Engineer: The target is a bacterial BrnT family toxin.

Target sequence: MFKFEWDDQKAASNLRKHGVSFDEAVSVFGDAMALTFADTDHTEVEDRSRTYGMSNKARLLVVIHTERRNGTRIISARKATRYEKGIYKNG

Starting minibinder sequence: MDDNYTKKLAVVLKKNSYTVHIYAYDKKTGKSKYNFRVDYDKKDIDLSKEPKPVDIEGYVFIDGKIKPAKLDEKTKKKVKKIAWKFLKIYLKE

A model of the two together, with the target as the first chain:
């Protein structure tokens, strides 16, 4: 039972670049079949996770997020590639 | 709904609004069954009474595929009560 947050400028940029709103990205976390991995790209400050899951628009998304004390921060979201769809199906 | 489903709830914090997500899972299998989202305008929030949400949407999983669900008034009323109960707890901390 967590909160989600994000930077509004990042959300706007992500929508322009990838056609995915962060509101849609949040729905991925309700998918019981979702798969979460550590994101091997890292910064000195925080660890990132990558979640593959079905959105409320029936699209498979890849959501990059980090865990904070009070919830989940969404960093980016995009549609999964053909290869990544295989990861979700085989998971 | 409570007897046949488990629930997970989340809140999205935006500048002028709250969105409450309700994720419902089949109690026996753990599979996704419903998603609901309830949107509130912050200006409408009064902790002394249930606010009127600006939007309610529902989605159903059928054979692992998700699609929009039509919500009757009984379901909307139940979803609103669940969402408000959770949001109120969150806001009171």
């Amino acid at each position: 039972m967590f909160k989600f947050e994000w930077d509004d400028q990042k959300a706007a940029s992500n929508l322009r670049k990838h056609g995915v709103s962060f509101d849609e990205a949040v729905s991925v976390f309700g998918d019981a079949m979702a798969l979460t991995f550590a994101d091997t790209d890292h910064t000195e400050v925080e660890d990132r996770s990558r979640t593959y899951g079905m959105s409320n628009k029936a699209r498979l998304l890849v959501v990059i997020h980090t865990e904070r004390r009070n919830g989940t921060r969404i960093i980016s979201a995009r549609k999964a590639t053909r290869y990544e769809k295989g990861i979700y199906k085989n998971g | 709904m409570d007897d046949n489903y488990t629930k997970k709830l989340a809140v999205v914090l935006k500048k002028n609004s709250y969105t409450v997500h309700i994720y419902a899972y089949d109690k026996k299998t753990g599979k996704s069954k419903y998603n609901f989202r309830v949107d509130y305008d912050k200006k409408d929030i009064d902790l002394s009474k249930e606010p009127k949400p600006v939007d309610i949407e529902g989605y159903v999983f059928i054979d692992g595929k998700i699609k929009p669900a039509k919500l009757d008034e009984k379901t909307k009323k139940k979803v609103k009560k669940i969402a408000w109960k959770f949001l109120k707890i969150y806001l009171k901390e």

Analyst: All structures and binding effects here are model predictions, so experiments might show something different.

Engineer: The first round is Y23→F, in the binder's second strand. What happens?

Analyst: Computed binding goes up, and this variant becomes the parent, the design that further replacements build on. The tyrosine hydrogen-bonds to the backbone of target V26 and lies against F29 and G30. Phenylalanine has no hydroxyl and settles against target S27 and G30. A plain ring may fit this helical patch well enough to outweigh the lost bond.

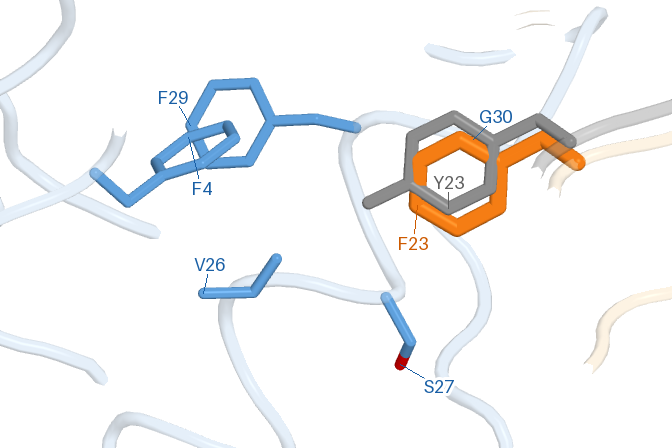
Y23→F beside target V26, S27, F29 and G30, with the old side chain gray, the new one orange and target residues blue. Only one of the repeated predictions is pictured each time, with dashes for its possible hydrogen bonds; the discussion ignores those that don't recur across predictions.

Engineer: What about V11→R, in the first strand?

Analyst: Predicted affinity falls sharply, so valine stays. Binder V11 forms backbone hydrogen bonds with target F2 and F4, pairing strand with strand. With arginine, the binder cannot be placed reliably. Arginine has the same backbone groups, so its long, charged side chain probably supports the pairing poorly.

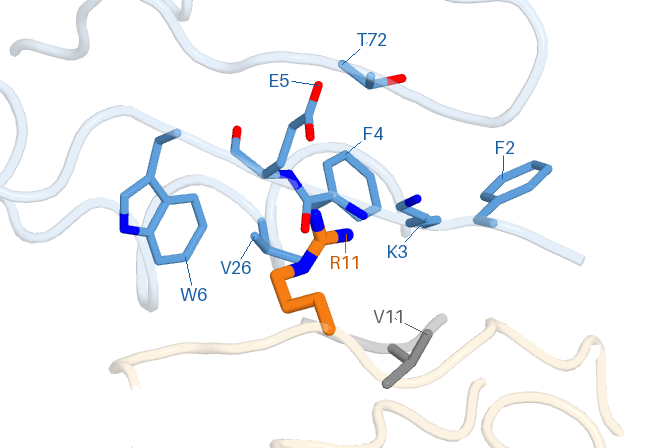
V11→R laid onto the parent's pose, near target F2, K3, F4 and E5.

Engineer: How does Y25→L do, in the second strand?

Analyst: It makes a much poorer predicted binder and is dropped. Binder Y25 covers target G30 and A32 and hydrogen-bonds to the G30 backbone, while the leucine variant has no dependable bound arrangement. Glycine leaves the backbone accessible, which likely suits a flat ring better than a branched chain.

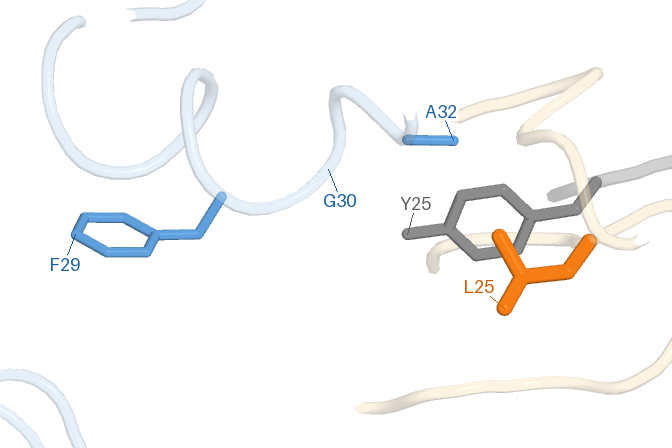
Y25→L with target F29, G30 and A32.

Engineer: And F86→A, in the binder's helix?

Analyst: Predicted affinity rises, and A86 joins F23 in the parent. Phenylalanine rests against target M1, whereas alanine hardly reaches it. Less contact is favored here, perhaps because the ring crowds the end of the target chain, or because alanine suits a helix so well.

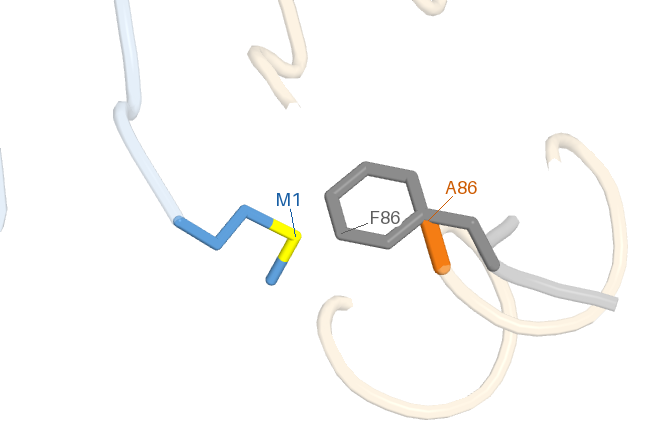
F86→A next to target M1.

Engineer: What does K14→I do, in the loop after the first strand?

Analyst: Computed binding is about level, and the parent keeps lysine. K14 leans on target W6 and forms a salt bridge with D23; isoleucine touches both without the charge. Binder H21 gains a hydrogen bond to target D23, binder F23 meets target V26, and binder Y90 shifts from target K3 to M1. However, binder V11 loses its backbone bonds to target F2 and F4. The gains and losses may cancel.

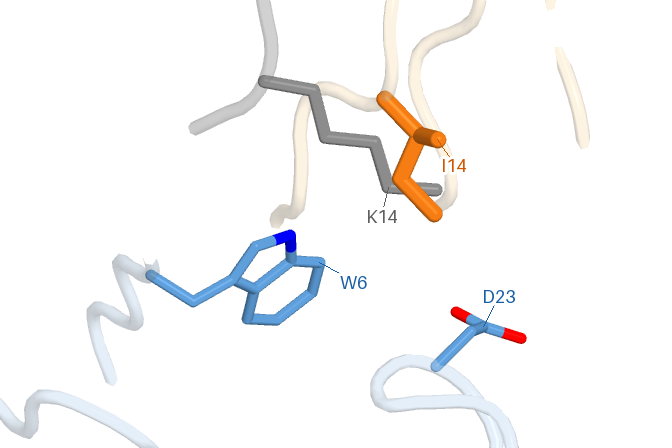
K14→I alongside target W6 and D23.

Engineer: Back in the second strand, what comes of Y25→R?

Analyst: Computed binding goes down steeply, leaving the parent unchanged. No trustworthy complex emerges to show what replaces the tyrosine's contacts with target G30 and A32. Arginine can donate hydrogen bonds, but a flexible, charged chain apparently cannot stand in for the aromatic ring.

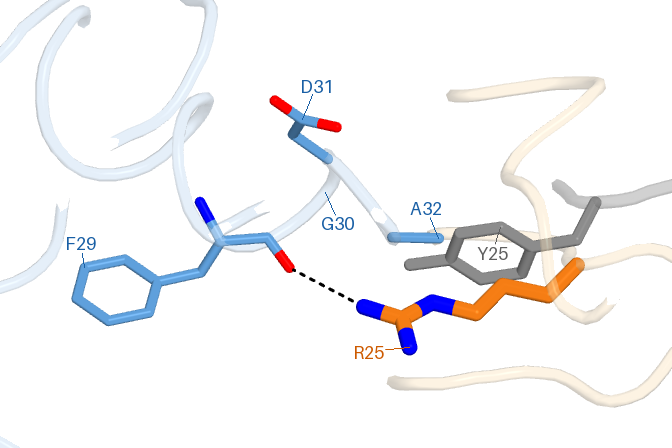
Y25→R near target F29, G30, D31 and A32.

Engineer: How does A86→V fare in the helix?

Analyst: This is a far poorer predicted binder, so alanine remains. Valine makes fuller contact with target M1, as does binder Y90, and binder F23 picks up target F29. Those added contacts do not explain the decline. One possibility is that valine, which branches close to the backbone, strains the helix.

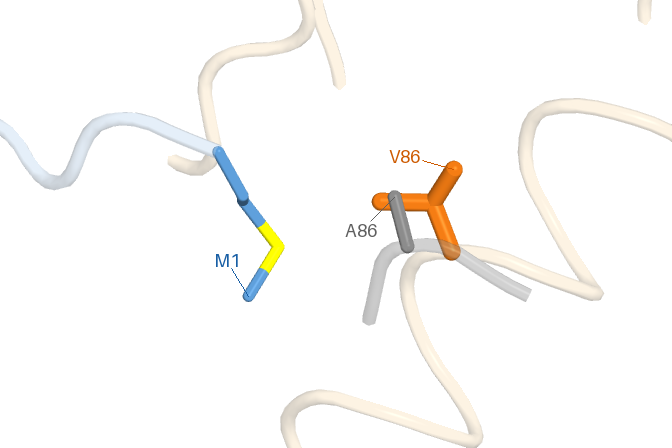
A86→V beside target M1.

Engineer: What about Y59→L, in the fourth strand?

Analyst: Predicted affinity falls, and the replacement is set aside. Either side chain touches target N56. Elsewhere, binder F23 gains target V26, but binder Y25 loses target A32, and binder S32 loses its hydrogen bonds to the backbone of target G30 and A32. The tyrosine may help hold that neighboring patch in position.

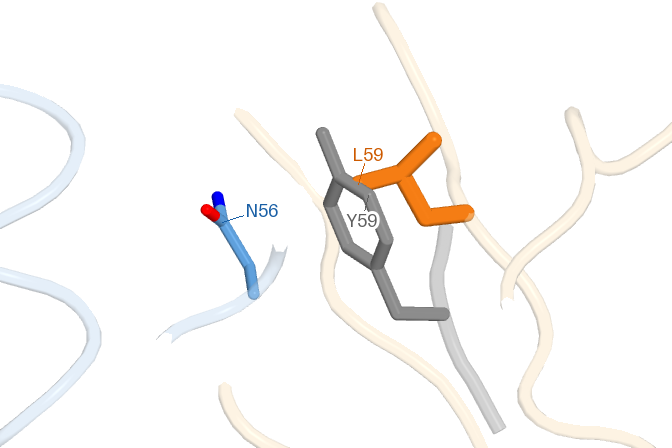
Y59→L with target N56.

Engineer: This round puts I89→K in the helix. What is the result?

Analyst: It gives a better predicted binder, and K89 is carried forward. Both isoleucine and lysine lie against target M1, so the contacts offer no clear reason. Lysine might suit a partly exposed site, offering its carbon chain to the methionine and its charge to water.

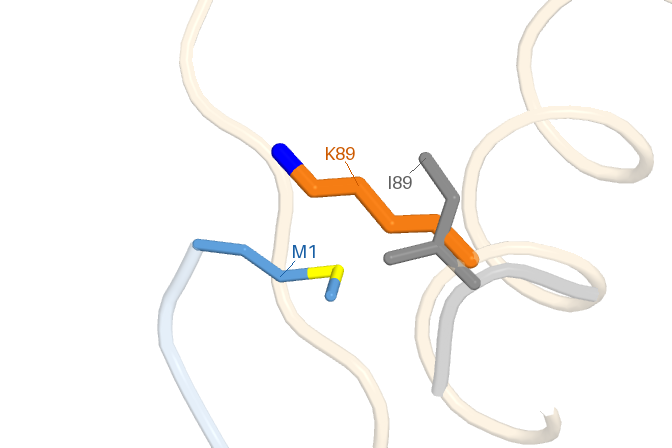
I89→K next to target M1.

Engineer: And E93→A, at the binder's C-terminus?

Analyst: Computed binding goes down, so glutamate is retained. In the parent it forms a salt bridge with target K3, while alanine makes no lasting contact. Binder V12 also loses touch with target F4. The charge pair plausibly helps secure the target's first strand.

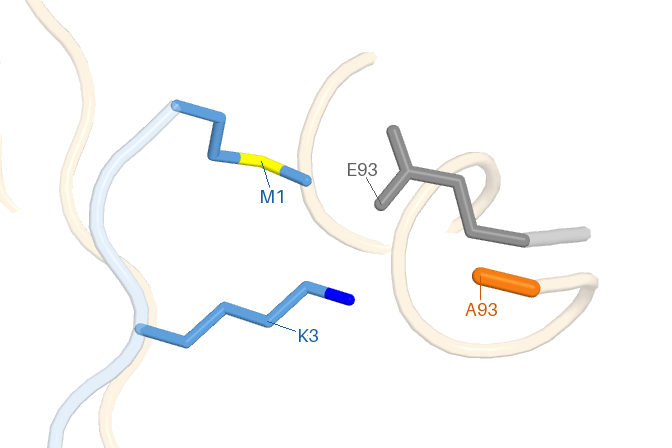
E93→A near target M1 and K3.

Engineer: What happens with V11→S, in the first strand?

Analyst: There is a large fall in predicted affinity, and the parent stands. Its valine touches target M1 as well as pairing with F2 and F4, but the serine variant's placement is uncertain. Since both small serine and large arginine do badly, losing hydrophobic character seems more relevant than size.

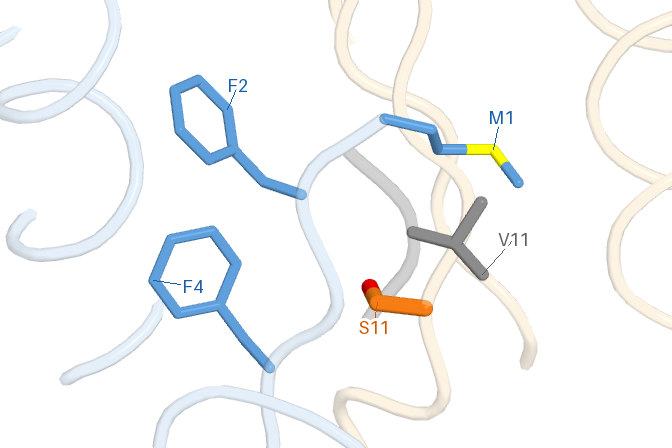
V11→S laid onto the parent's pose, with target M1, F2 and F4.

Engineer: How about H21→I, in the second strand?

Analyst: Computed binding goes down a long way, so histidine stays. Both residues sit against target V26, and the contact that disappears is elsewhere, the hydrogen bond from binder N35 to target N56. Swapping a flat, polar ring for a branched chain may shift the binder's sheet, though the contacts hardly account for so large an effect.

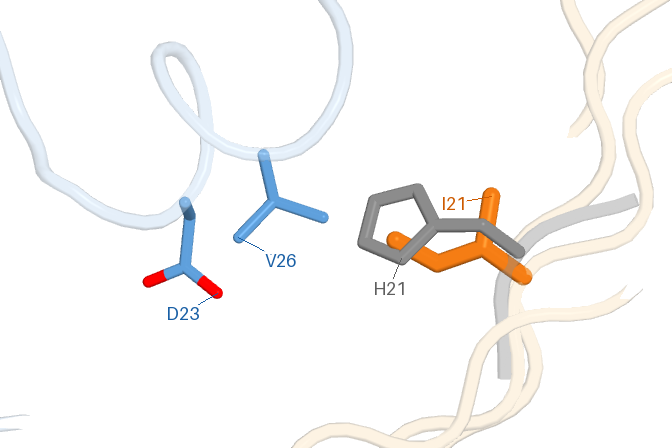
H21→I beside target D23 and V26.

Engineer: Returning to the helix, what does A86→M give?

Analyst: A poorer predicted binder, which is not kept. Methionine presses on target M1 where alanine only grazes it. Binder Y90 also reaches M1, while binder V12 loses target F4. Methionine is comfortable in helices, so with phenylalanine and valine also behind alanine, this position seems to need a small side chain.

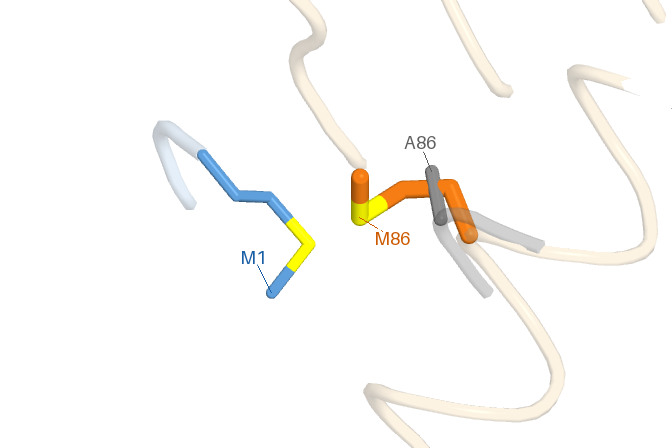
A86→M with target M1.

Engineer: What is the effect of Y25→F, in the second strand?

Analyst: Predicted affinity falls, and tyrosine keeps its place. Phenylalanine still covers target G30 and A32 but cannot hydrogen-bond to G30. Binder F23 gains target V26, while binder V12 loses its contact with target F4 and binder L13 its backbone bond to that residue. The penalty is milder than for leucine or arginine, suggesting that both ring and hydroxyl contribute.

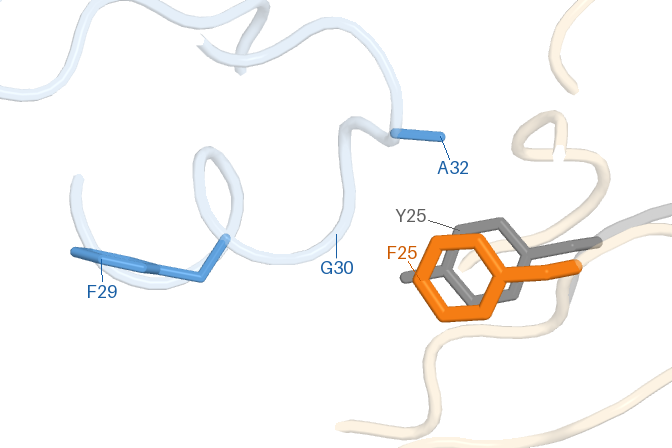
Y25→F alongside target F29, G30 and A32.

Engineer: And N35→M, in the third strand?

Analyst: Computed binding goes down, so the parent keeps asparagine. Its amide hydrogen-bonds to target N56, whereas methionine lies against target S27 and G30 instead. The new packing apparently does not repay the loss of a specific polar partner.

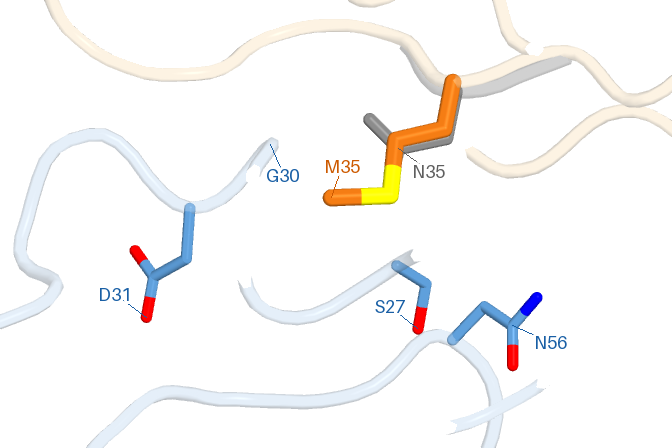
N35→M among target S27, G30, D31 and N56.

Engineer: What does V11→D do in the first strand?

Analyst: The variant is a much poorer predicted binder and is discarded. Valine's contact with target M1 and its pairing with F2 and F4 give way to a complex too uncertain to interpret. Aspartate is charged and generally unfavorable in strands, and the positive charge of nearby target K3 does not appear to compensate.

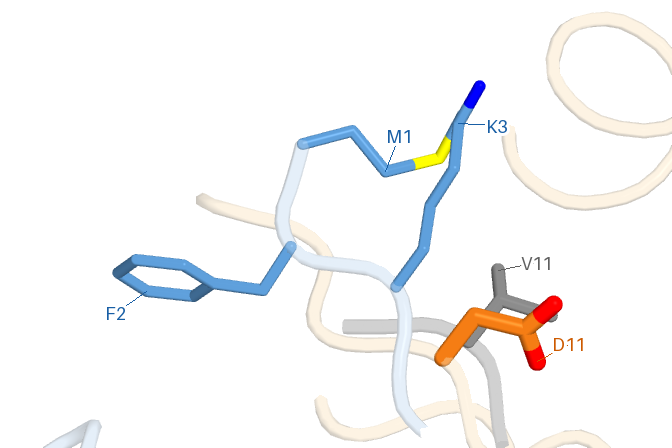
V11→D laid onto the parent's pose, near target M1, F2 and K3.

Engineer: How does I66→K turn out, in the fifth strand?

Analyst: Predicted affinity falls heavily, and isoleucine remains. It nestles against target N56 and A58, while the lysine variant finds no convincing position on the target. Burying a charge may be the cost. The same replacement helps at binder position 89, so its value depends on the surroundings.

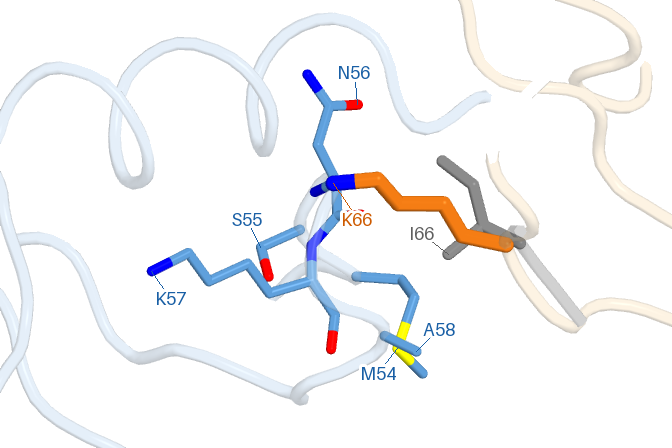
I66→K beside target S55, N56, K57 and A58.

Engineer: What about V11→L, in the first strand?

Analyst: Computed binding is essentially unchanged, and the parent retains valine. Leucine preserves the contact with target M1 and the backbone bonds to F2 and F4. Binder A10, V12 and E93 lose their respective contacts with target F2, F4 and K3, at no evident net cost. Set beside arginine, serine and aspartate, this suggests that position 11 needs a hydrophobic side chain, with some freedom in shape.

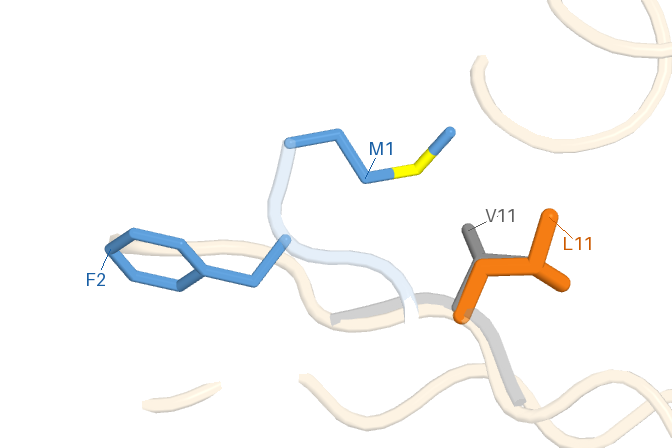
V11→L with target M1 and F2.

Engineer: And R37→I, in the third strand?

Analyst: Predicted affinity rises, making this the new parent. Arginine lies against target D23 and forms a salt bridge with it, whereas isoleucine only brushes target N56. The contacts alone do not explain the gain. Isoleucine may stabilize the strand, and the bridge may be dispensable because binder K14 also pairs with target D23.

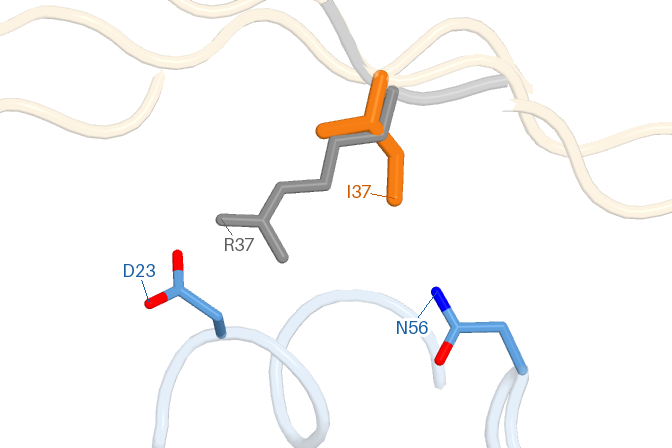
R37→I near target D23 and N56.

Engineer: Which design comes out best overall?

Analyst: The one carrying Y23→F/R37→I/F86→A/I89→K. It is a far better predicted binder than the start, and its interface is modelled with confidence.

Final sequence: MDDNYTKKLAVVLKKNSYTVHIFAYDKKTGKSKYNFIVDYDKKDIDLSKEPKPVDIEGYVFIDGKIKPAKLDEKTKKKVKKIAWKALKKYLKE

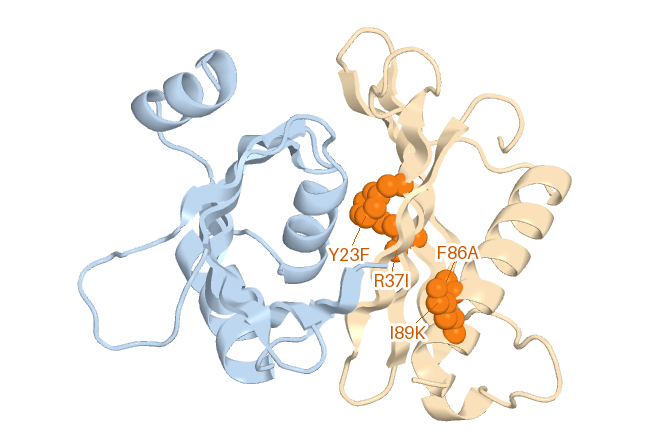
The whole final complex, with the target pale blue, the binder pale orange and side chains that differ from the start as orange spheres.

Engineer: So what does this target want from a binder?

Analyst: The predictions favor a strand that pairs with target F2 and F4 through the backbone of binder L9, V11 and L13, with valine or leucine at 11. Binder A10 and V12 add nonpolar packing across target F2, F4, W6 and V26.

Along the target stretch from V26 to A32, they favor rings on the binder: histidine at 21, phenylalanine at 23 and tyrosine at 25, whose hydroxyl joins binder S32 in bonding to the target backbone. Around target N56, the preferred binder residues are polar N35, aromatic Y59 and hydrophobic I66, with isoleucine rather than arginine at 37. Binder K14 and E93 supply opposite charges to target D23 and K3, although K14 can give way to isoleucine. Near target M1, the binder's helix does best with small alanine at 86 and lysine at 89.

The predictions argue against polar or charged residues at binder position 11, lysine at 66, anything bulkier than alanine at 86, removing the rings at 21, 25 or 59, and giving up the polar contacts of 35 or 93. Extra contact alone is no guarantee that computed binding goes up.